Client: The target is the bacterial ubiquinone/menaquinone biosynthesis methyltransferase UbiE: MSDKSNKKFWDKFAKLYASFMKKDKDVYDKVCGYINPHLSKDMNVLELACGSGQLSFNLSKYTKSWIATDFSKQMIFEARKHGEYENLVFEIADATSLIYADDKFDCVVIANALHIMPEPEKAMKEIYRVLKPNGTLFAPTFLWKEGKQSKIIKSLMSIVGFKMYKEWDKKQFQDFTHEYGFSVAEMKLVNGGLAPVGVMIAYKK

The starting design is a 72-residue minibinder: SPNAAEDLALALEDRKHYKAGDPKSFSETMMKIPPVFDKVPKEGGYTEEERNQIVLDFLGLHKMILDGMRKM

Here is the predicted structure of the unmutated complex.
């Protein structure tokens, strides 16, 4: 490939990548903006599937305590590298079999995980168990059926063997949530690119 | 016209040598593919806007797969 042709392509790709990264950040900022008003300094929060802690570091400052968890030892290692606050700790945990007591937390946060879990039903049962009565579940979730994906993207998913165990629209995700003992109070949609993110806010009945 | 979706599928099939469950190996393999997205769809009569959207959608899928590997 000629030097001029190669440079032109990579300049274009760099701009598209920067645009994608800005949109991805905007999605996280909007999700945080929808959750933030519901948090207070008297709340004990459990976060599941925290990854490297992007939501953890943003939102924990508004709460009394925040336990951020992920199944991946490597993700917790990466999260701890970014630091810890006095009220924010990172732990390794299996969302389908939690070590925490019944009725322990005021809120549970689980973002961008339920739709790609093989057993989200078990996670929902554990979330229900560890939440206090009238406790709040925040579950920003990718609503695949609300989006429009090109044939090329659908082919890529099939070829790489990527499984989205739950392909929900808004109603299906609400029905799933209701089935596990929650009352859905709100679900705002954020443009997530391939599909919207439904920022679900639900209460333990 | 060239069957851009099938050509892309074959290019990804050829890259199956990445380690399953290794996000670094997967990311390195997948990031070798964007030039194919620009060249093959261009030859298949897609507009520039459509080609740009395919690249953005690929980046979205790439991140979603990596996030799934890391959160599971």
């Amino acid at each position: 490939m000629s030097d001029k042709s190669n440079k032109k392509f990579w300049d274009k790709f760099a701009k598209l990548y920067a645009s994608f990264m800005k949109k991805d950040k905007d999605v996280y900022d909007k999700v945080c903006g929808y959750i933030n008003p519901h948090l207070s300094k008297d709340m004990n929060v459990l976060e599941l599937a925290c990854g490297s802690g992007q939501l953890s570091f943003n939102l924990s400052k508004y709460t009394k305590s925040w336990i951020a968890t992920d199944f991946s030892k490597q993700m917790i290692f990466e999260a701890r590298k970014h630091g810890e606050y006095e009220n924010l700790v990172f732990e390794i945990a299996d969302a389908t079999s939690l070590i925490y007591a019944d009725d322990k937390f005021d809120c549970v946060v689980i973002a961008n995980a339920l739709h790609i879990m093989p057993e989200p039903e078990k996670a929902m049962k554990e979330i229900y168990r560890v939440l206090k009565p009238n406790g709040t579940l925040f579950a920003p979730t990718f609503l695949w059926k609300e989006g429009k994906q090109s044939k090329i993207i659908k082919s890529l998913m099939s070829i790489v063997g990527f499984k989205m165990y739950k392909e929900w629209d808004k109603k299906q995700f609400q029905d799933f949530t209701h089935e596990y003992g929650f009352s859905v109070a709100e679900m705002k949609l954020v443009n997530g690119g391939l599909a919207p993110v439904g920022v679900m806010i639900a209460y333990k009945k | 016209s060239p069957n851009a979706a099938e050509d892309l599928a074959l290019a990804l099939e050829d890259r199956k040598h990445y380690k399953a469950g290794d996000p670094k190996s997967f990311s390195e393999t997948m990031m070798k593919i964007p030039p194919v997205f620009d060249k093959v769809p261009k030859e298949g009569g897609y507009t520039e806007e459509e080609r740009n959207q395919i690249v953005l959608d690929f980046l979205g899928l790439h991140k979603m797969i990596l996030d799934g590997m890391r959160k599971m």

How does it sit?

Consultant: Every structure and binding effect discussed here is computed, not measured. The binder's second helix lies against target Phe9 and Phe13, while its first touches target Leu156 and Ile159. The third runs along target Leu16, Phe20 and Phe162, ending near Ile116.

Client: The first candidate is p.Lys71Phe, near the end of the third helix, where the lysine hydrogen-bonds to the backbone of target Ala111. What happens?

Consultant: It is a better predicted binder and becomes the baseline. Phe71 nestles among target Ala49, Ala113, Ile116, Met117 and Pro118, a nonpolar pocket that probably suits a ring better than a charge. Binder Arg70 also gains a salt bridge to target Asp70 and a hydrogen bond to the Ala49 backbone.

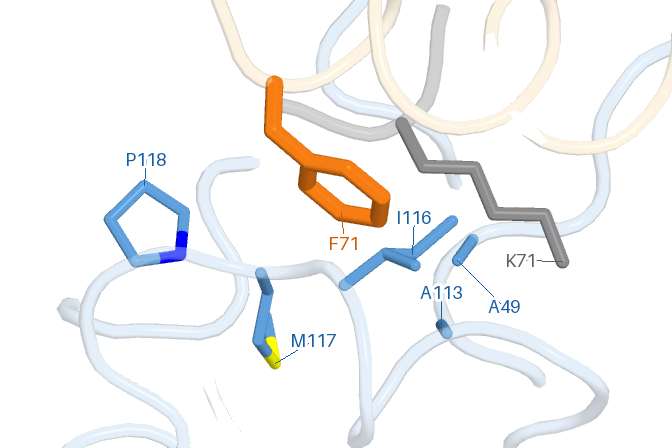
The p.Lys71Phe substitution, old side chain gray and new orange, with target Ala49, Ala113, Ile116, Met117 and Pro118 in blue. The close-ups each come from a single predicted structure, whose polar contacts are dashed; the text counts only contacts that most of the models share.

Client: What about p.Asp57Ser + p.Gly68Tyr in that helix? Asp57 meets target Ile153 and Leu194, and Gly68 grazes Ile116.

Consultant: This candidate is far less likely to bind, by the model, and has no reliable placement. Tyrosine may not fit where glycine does, but either substitution could be responsible.

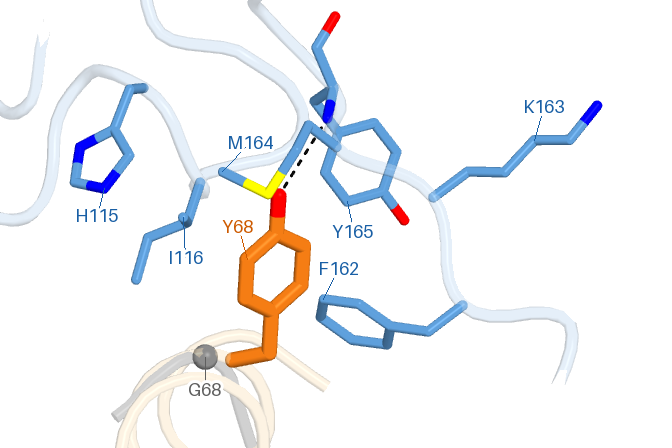
The p.Gly68Tyr site, with target His115, Ile116 and Phe162 to Tyr165.

Client: And p.Leu61Val, where the leucine touches target Leu156, Met157 and Phe162?

Consultant: It is expected to be a weaker binder. Valine keeps only Met157, probably because it is too short to reach across this hydrophobic patch.

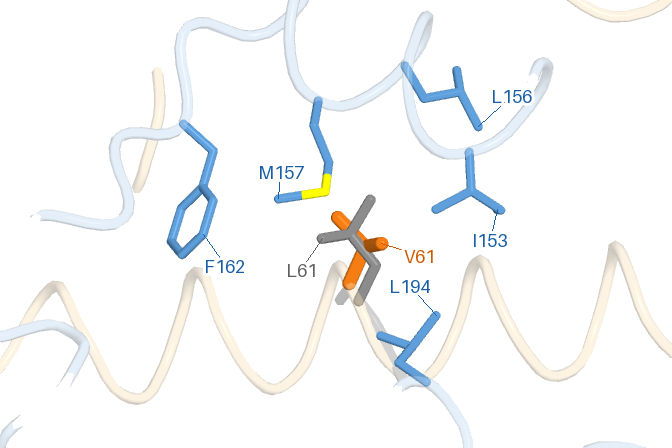
The p.Leu61Val site, with target Leu156, Met157 and Phe162.

Client: How does p.Phe71Pro fare, replacing the ring beside target Ile116 and Met117?

Consultant: It is predicted to be severely damaging, leaving no convincing bound arrangement. Proline likely both vacates the pocket and disturbs the helix.

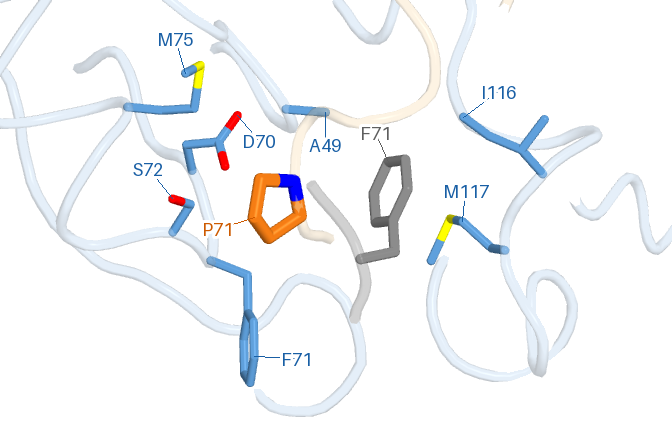
The p.Phe71Pro site, with target Ala49, Ile116 and Met117.

Client: In the first helix, Arg15 has no consistent target partner. What does p.Arg15Ile do?

Consultant: It is predicted to be advantageous and joins the baseline. Ile15 and binder Tyr18 both reach target Val160, although binder Met31 leaves target Phe13. Covering the nonpolar valine plausibly helps in this background.

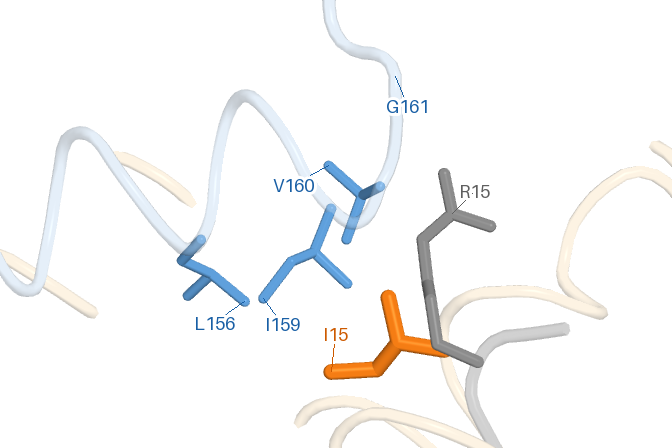
The p.Arg15Ile site, with target Ile159, Val160 and Gly161.

Client: Next is p.Gly44Met. This second-helix glycine also lacks a lasting contact.

Consultant: Predicted binding is about the same, so the baseline stays. Met44 finds no stable partner, though binder Pro41 and Tyr46 now touch target Ile152.

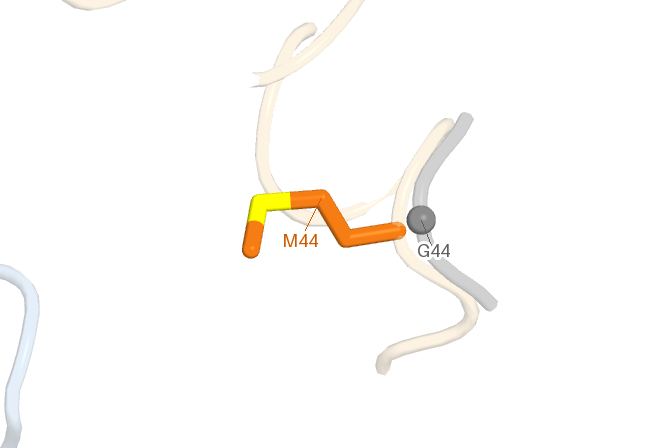
The p.Gly44Met site, with no target residue near enough to show.

Client: What of p.Asn52Tyr + p.Asp57His? In the third helix, Asn52 rests on target Leu16, and Asp57 on Ile153 and Leu194.

Consultant: The pair gives a far poorer predicted binder with no trustworthy pose. The larger rings may crowd the interface. Both candidates altering Asp57 fare badly, but neither isolates it.

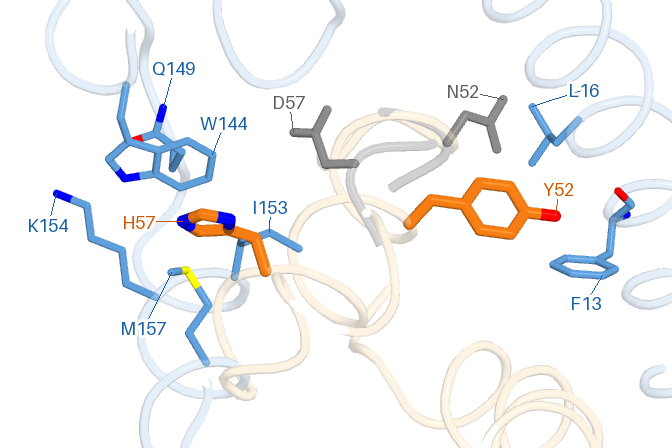
The p.Asn52Tyr + p.Asp57His candidate overlaid on the earlier pose, with target Leu16, Trp144 and Ile153.

Client: And p.Leu59Asn, where the leucine lies against target Phe13, Tyr17 and Phe20?

Consultant: By the model, it is less likely to bind. Asn59 retains only Phe20, and binder Lys63 loses its salt bridge to target Asp24. A polar amide seems ill suited to this aromatic surface.

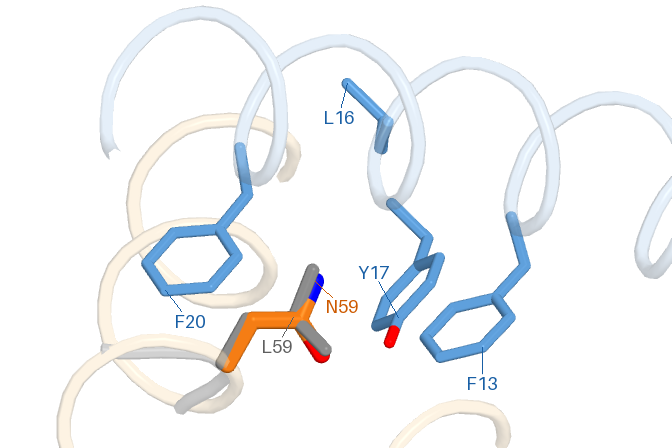
The p.Leu59Asn site, with target Phe13, Leu16, Tyr17 and Phe20.

Client: One turn away, Val55 touches target Phe13 and Leu16. What about p.Val55Ile?

Consultant: It is predicted to be tolerated, without a gain, and is not kept. Isoleucine also reaches target Phe9, but valine apparently covers the patch adequately.

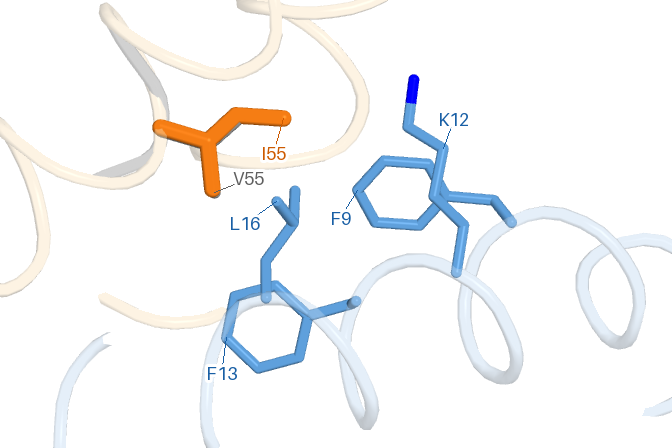
The p.Val55Ile site, with target Phe9, Lys12, Phe13 and Leu16.

Client: How about p.Asp14Ala, at a first-helix position with no regular target contact?

Consultant: This one is expected to be a stronger binder and becomes the baseline. Ala14 stays off the target, but binder Ile15, Tyr18 and Met31 pick up target Ile159, Gly161 and Phe13, respectively. Binder Leu12 loses target Ile159, and binder Phe71 loses Ala49. The benefit is presumably indirect, perhaps through alanine's preference for helices.

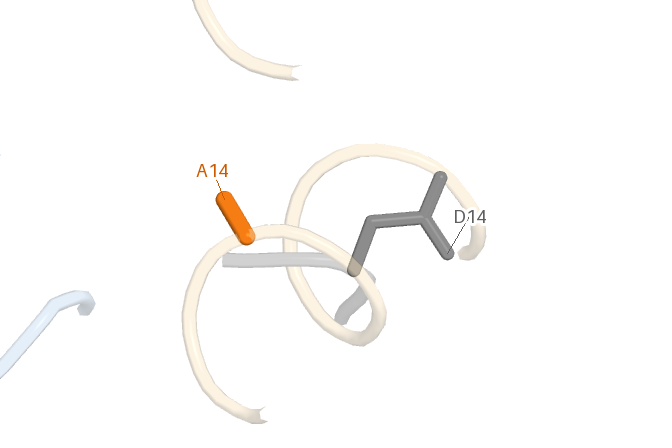
The p.Asp14Ala site, with no target residue within drawing range.

Client: Now p.Leu61His + p.Arg70Lys. Leu61 touches target Leu156 and Met157, while Arg70 bonds to target Ala49 and Asp70 and lies against Ser72 and Met75.

Consultant: Together they are predicted to be highly damaging, and no dependable pose emerges. Histidine brings polarity to a greasy patch, and lysine lacks arginine's broad hydrogen-bonding group. Either could matter.

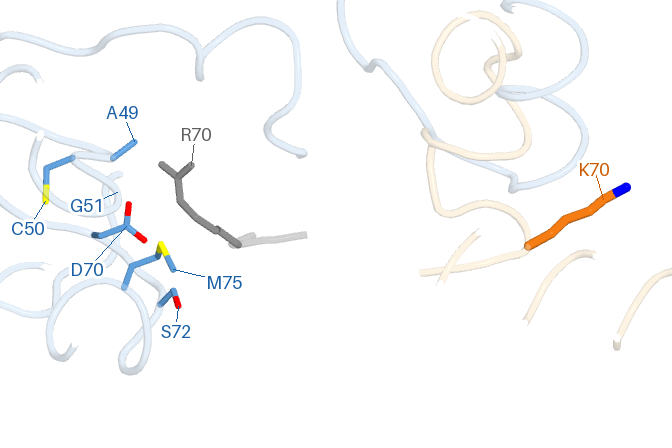
The p.Arg70Lys substitution overlaid on the earlier pose, with target Ala49, Asp70, Ser72 and Met75.

Client: In the second helix, Pro35 sits against target Phe9 and Trp10. What does p.Pro35Asp do?

Consultant: A much weaker binder is expected. Asp35 keeps only Phe9, and placing a charge against aromatic rings is probably costly.

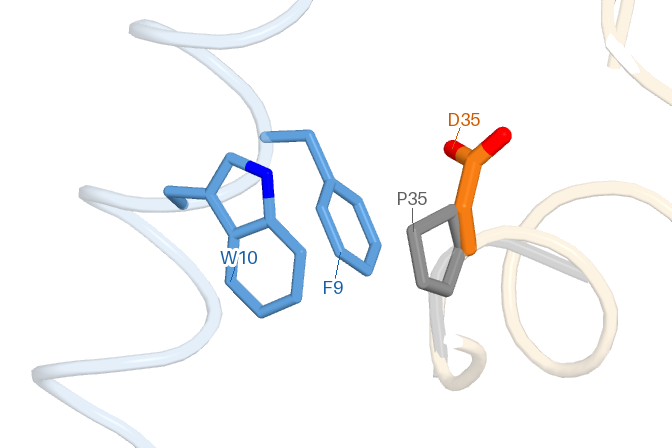
The p.Pro35Asp site, with target Phe9 and Trp10.

Client: What about p.Ile15Arg, restoring the original residue where isoleucine now touches target Ile159?

Consultant: It is more likely to bind, by the model, and is carried forward. Arg15 now hydrogen-bonds to the backbone of target Ile159 and lies along Ile159 and Val160. Binder Leu8, Ala11 and Leu12 also close on Ile159. The earlier arginine design differs only in having Asp14, which may divert the arginine or shift the helix.

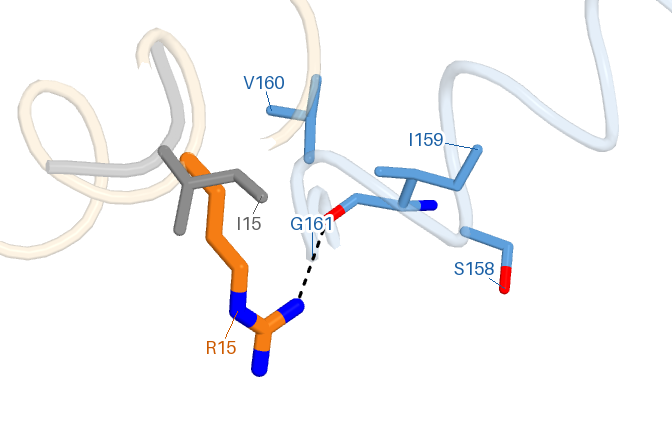
The p.Ile15Arg site, with target Ser158 to Gly161.

Client: And p.Arg15Trp, replacing that arginine against target Ile159 and Val160?

Consultant: That is a much poorer predicted binder. Trp15 touches target Val160 and Gly161 without the hydrogen bond, and binder Tyr18 loses those same partners, suggesting that the bulky ring displaces it.

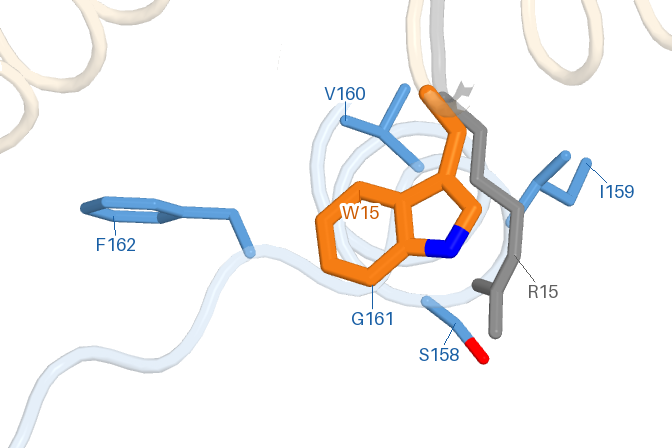
The p.Arg15Trp site, with target Ser158 to Phe162.

Client: Next comes p.Asp7Leu + p.Gly44Met, in the first and second helices. Neither old residue holds a target contact.

Consultant: The combination is predicted to be advantageous, and both enter the baseline. Met44 reaches target Ile152, Leu7 has no settled partner, and binder Met30 leaves target Leu156. Since p.Gly44Met alone is neutral on an earlier baseline, the contacts do not settle which deserves credit.

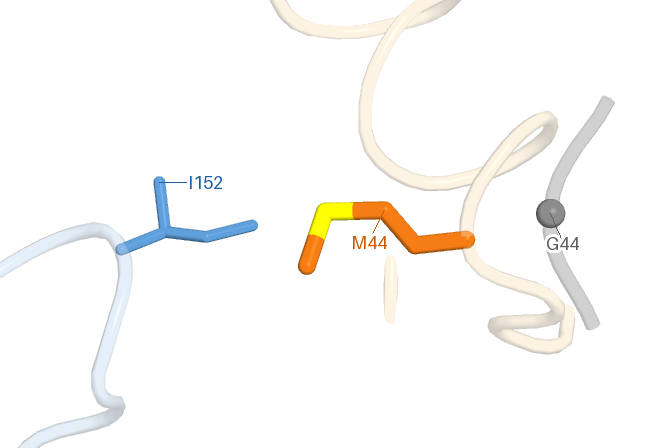
The p.Gly44Met site, with target Ile152.

Client: How does p.Pro41Val + p.Val55Ile compare? Pro41, in the second helix, touches target Ile152, and Val55 still meets Phe13 and Leu16.

Consultant: It is about as likely to bind, by the model, so neither is kept. Val41 holds target Ile152, Ile55 adds Phe9, and binder Phe71 regains Ala49, all without evident benefit.

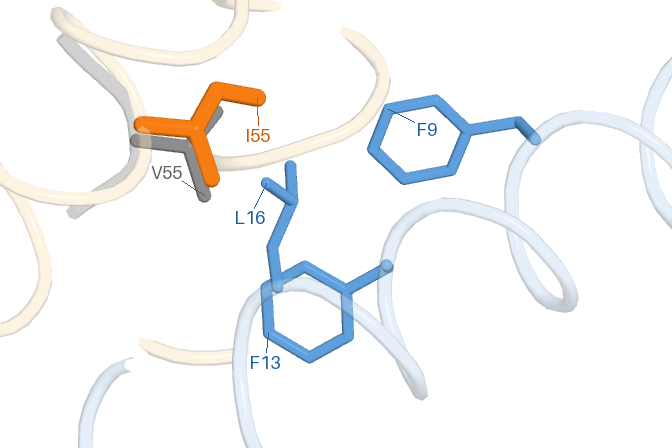
The p.Val55Ile substitution in the paired candidate, with target Phe9, Phe13 and Leu16.

Client: And p.Val55Ile alone on this baseline, at the same target Phe13 and Leu16 patch?

Consultant: Again it is predicted to be merely tolerated, and valine stays. The extra reach to target Phe9 seems to add little.

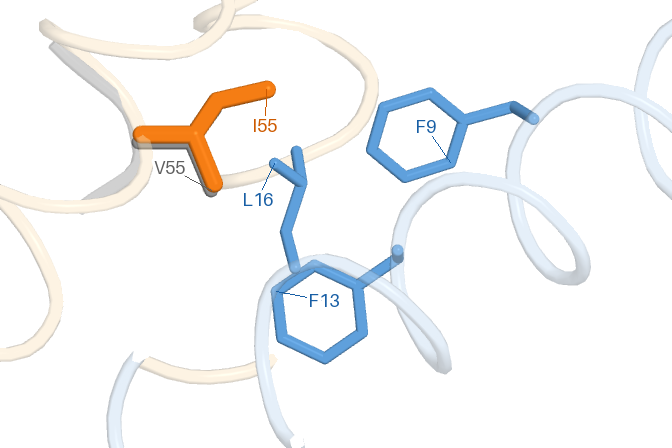
The p.Val55Ile substitution alone, with target Phe9, Phe13 and Leu16.

Client: What about p.Phe37Leu + p.Pro41Val in the second helix? Phe37 touches target Ile152 and Ile153, and Pro41 touches Ile152.

Consultant: This is a better predicted binder and becomes the baseline. Leu37 meets target Ile152 and Leu156, while Val41 keeps Ile152. Binder Leu7 gains target Leu156 as binder Leu61 loses it, and binder Arg70 and Phe71 add target Gly51 and Ala49, respectively. Leucine may fit this aliphatic surface better, given Val41's earlier neutral showing, but it never appears alone.

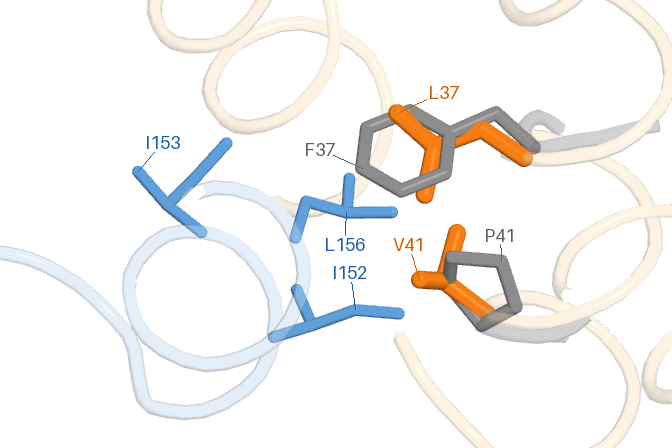
The p.Phe37Leu + p.Pro41Val sites, with target Ile152, Ile153 and Leu156.

Client: Which design comes out best overall?

Consultant: That last baseline, which is expected to be a far stronger binder than the start. It carries p.Asp7Leu + p.Asp14Ala + p.Phe37Leu + p.Pro41Val + p.Gly44Met + p.Lys71Phe, and its sequence is: SPNAAELLALALEARKHYKAGDPKSFSETMMKIPPVLDKVVKEMGYTEEERNQIVLDFLGLHKMILDGMRFM

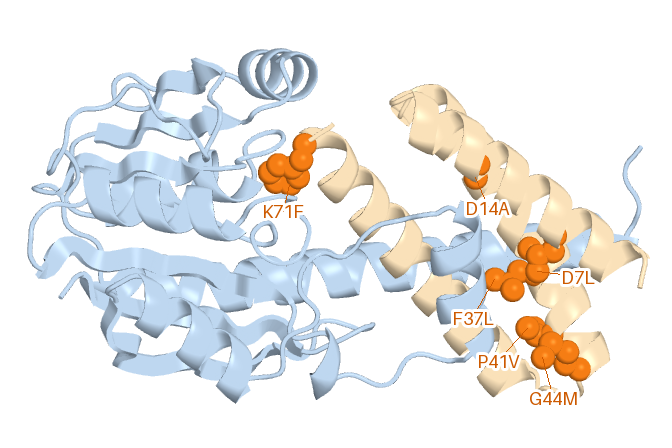
The final complex, target pale blue and binder pale orange, with side chains that differ from the start as orange spheres.

Client: So what does this target want from a binder?

Consultant: The predictions favor nonpolar side chains sized to each patch: binder Phe71 in the pocket around target Ile116, Leu59 against target Phe13, Tyr17 and Phe20, Leu61 by target Met157, and Pro35 against target Phe9 and Trp10. Aliphatic residues at binder positions 37 and 41 suit target Ile152, and either valine or isoleucine serves at 55.

Among polar contacts, they favor binder Arg15 on the backbone of target Ile159, with alanine rather than aspartate at binder position 14. The best design also keeps salt bridges from binder Arg70 to target Asp70, Lys63 to target Asp24, and Asp38 and Glu48 to target Lys12.

In the binder, the predictions argue against aspartate at 35, asparagine at 59, the shorter valine at 61, tryptophan at 15 and proline at 71. Changes at 52, 57, 68 and 70 call for caution, though that evidence comes only from paired substitutions.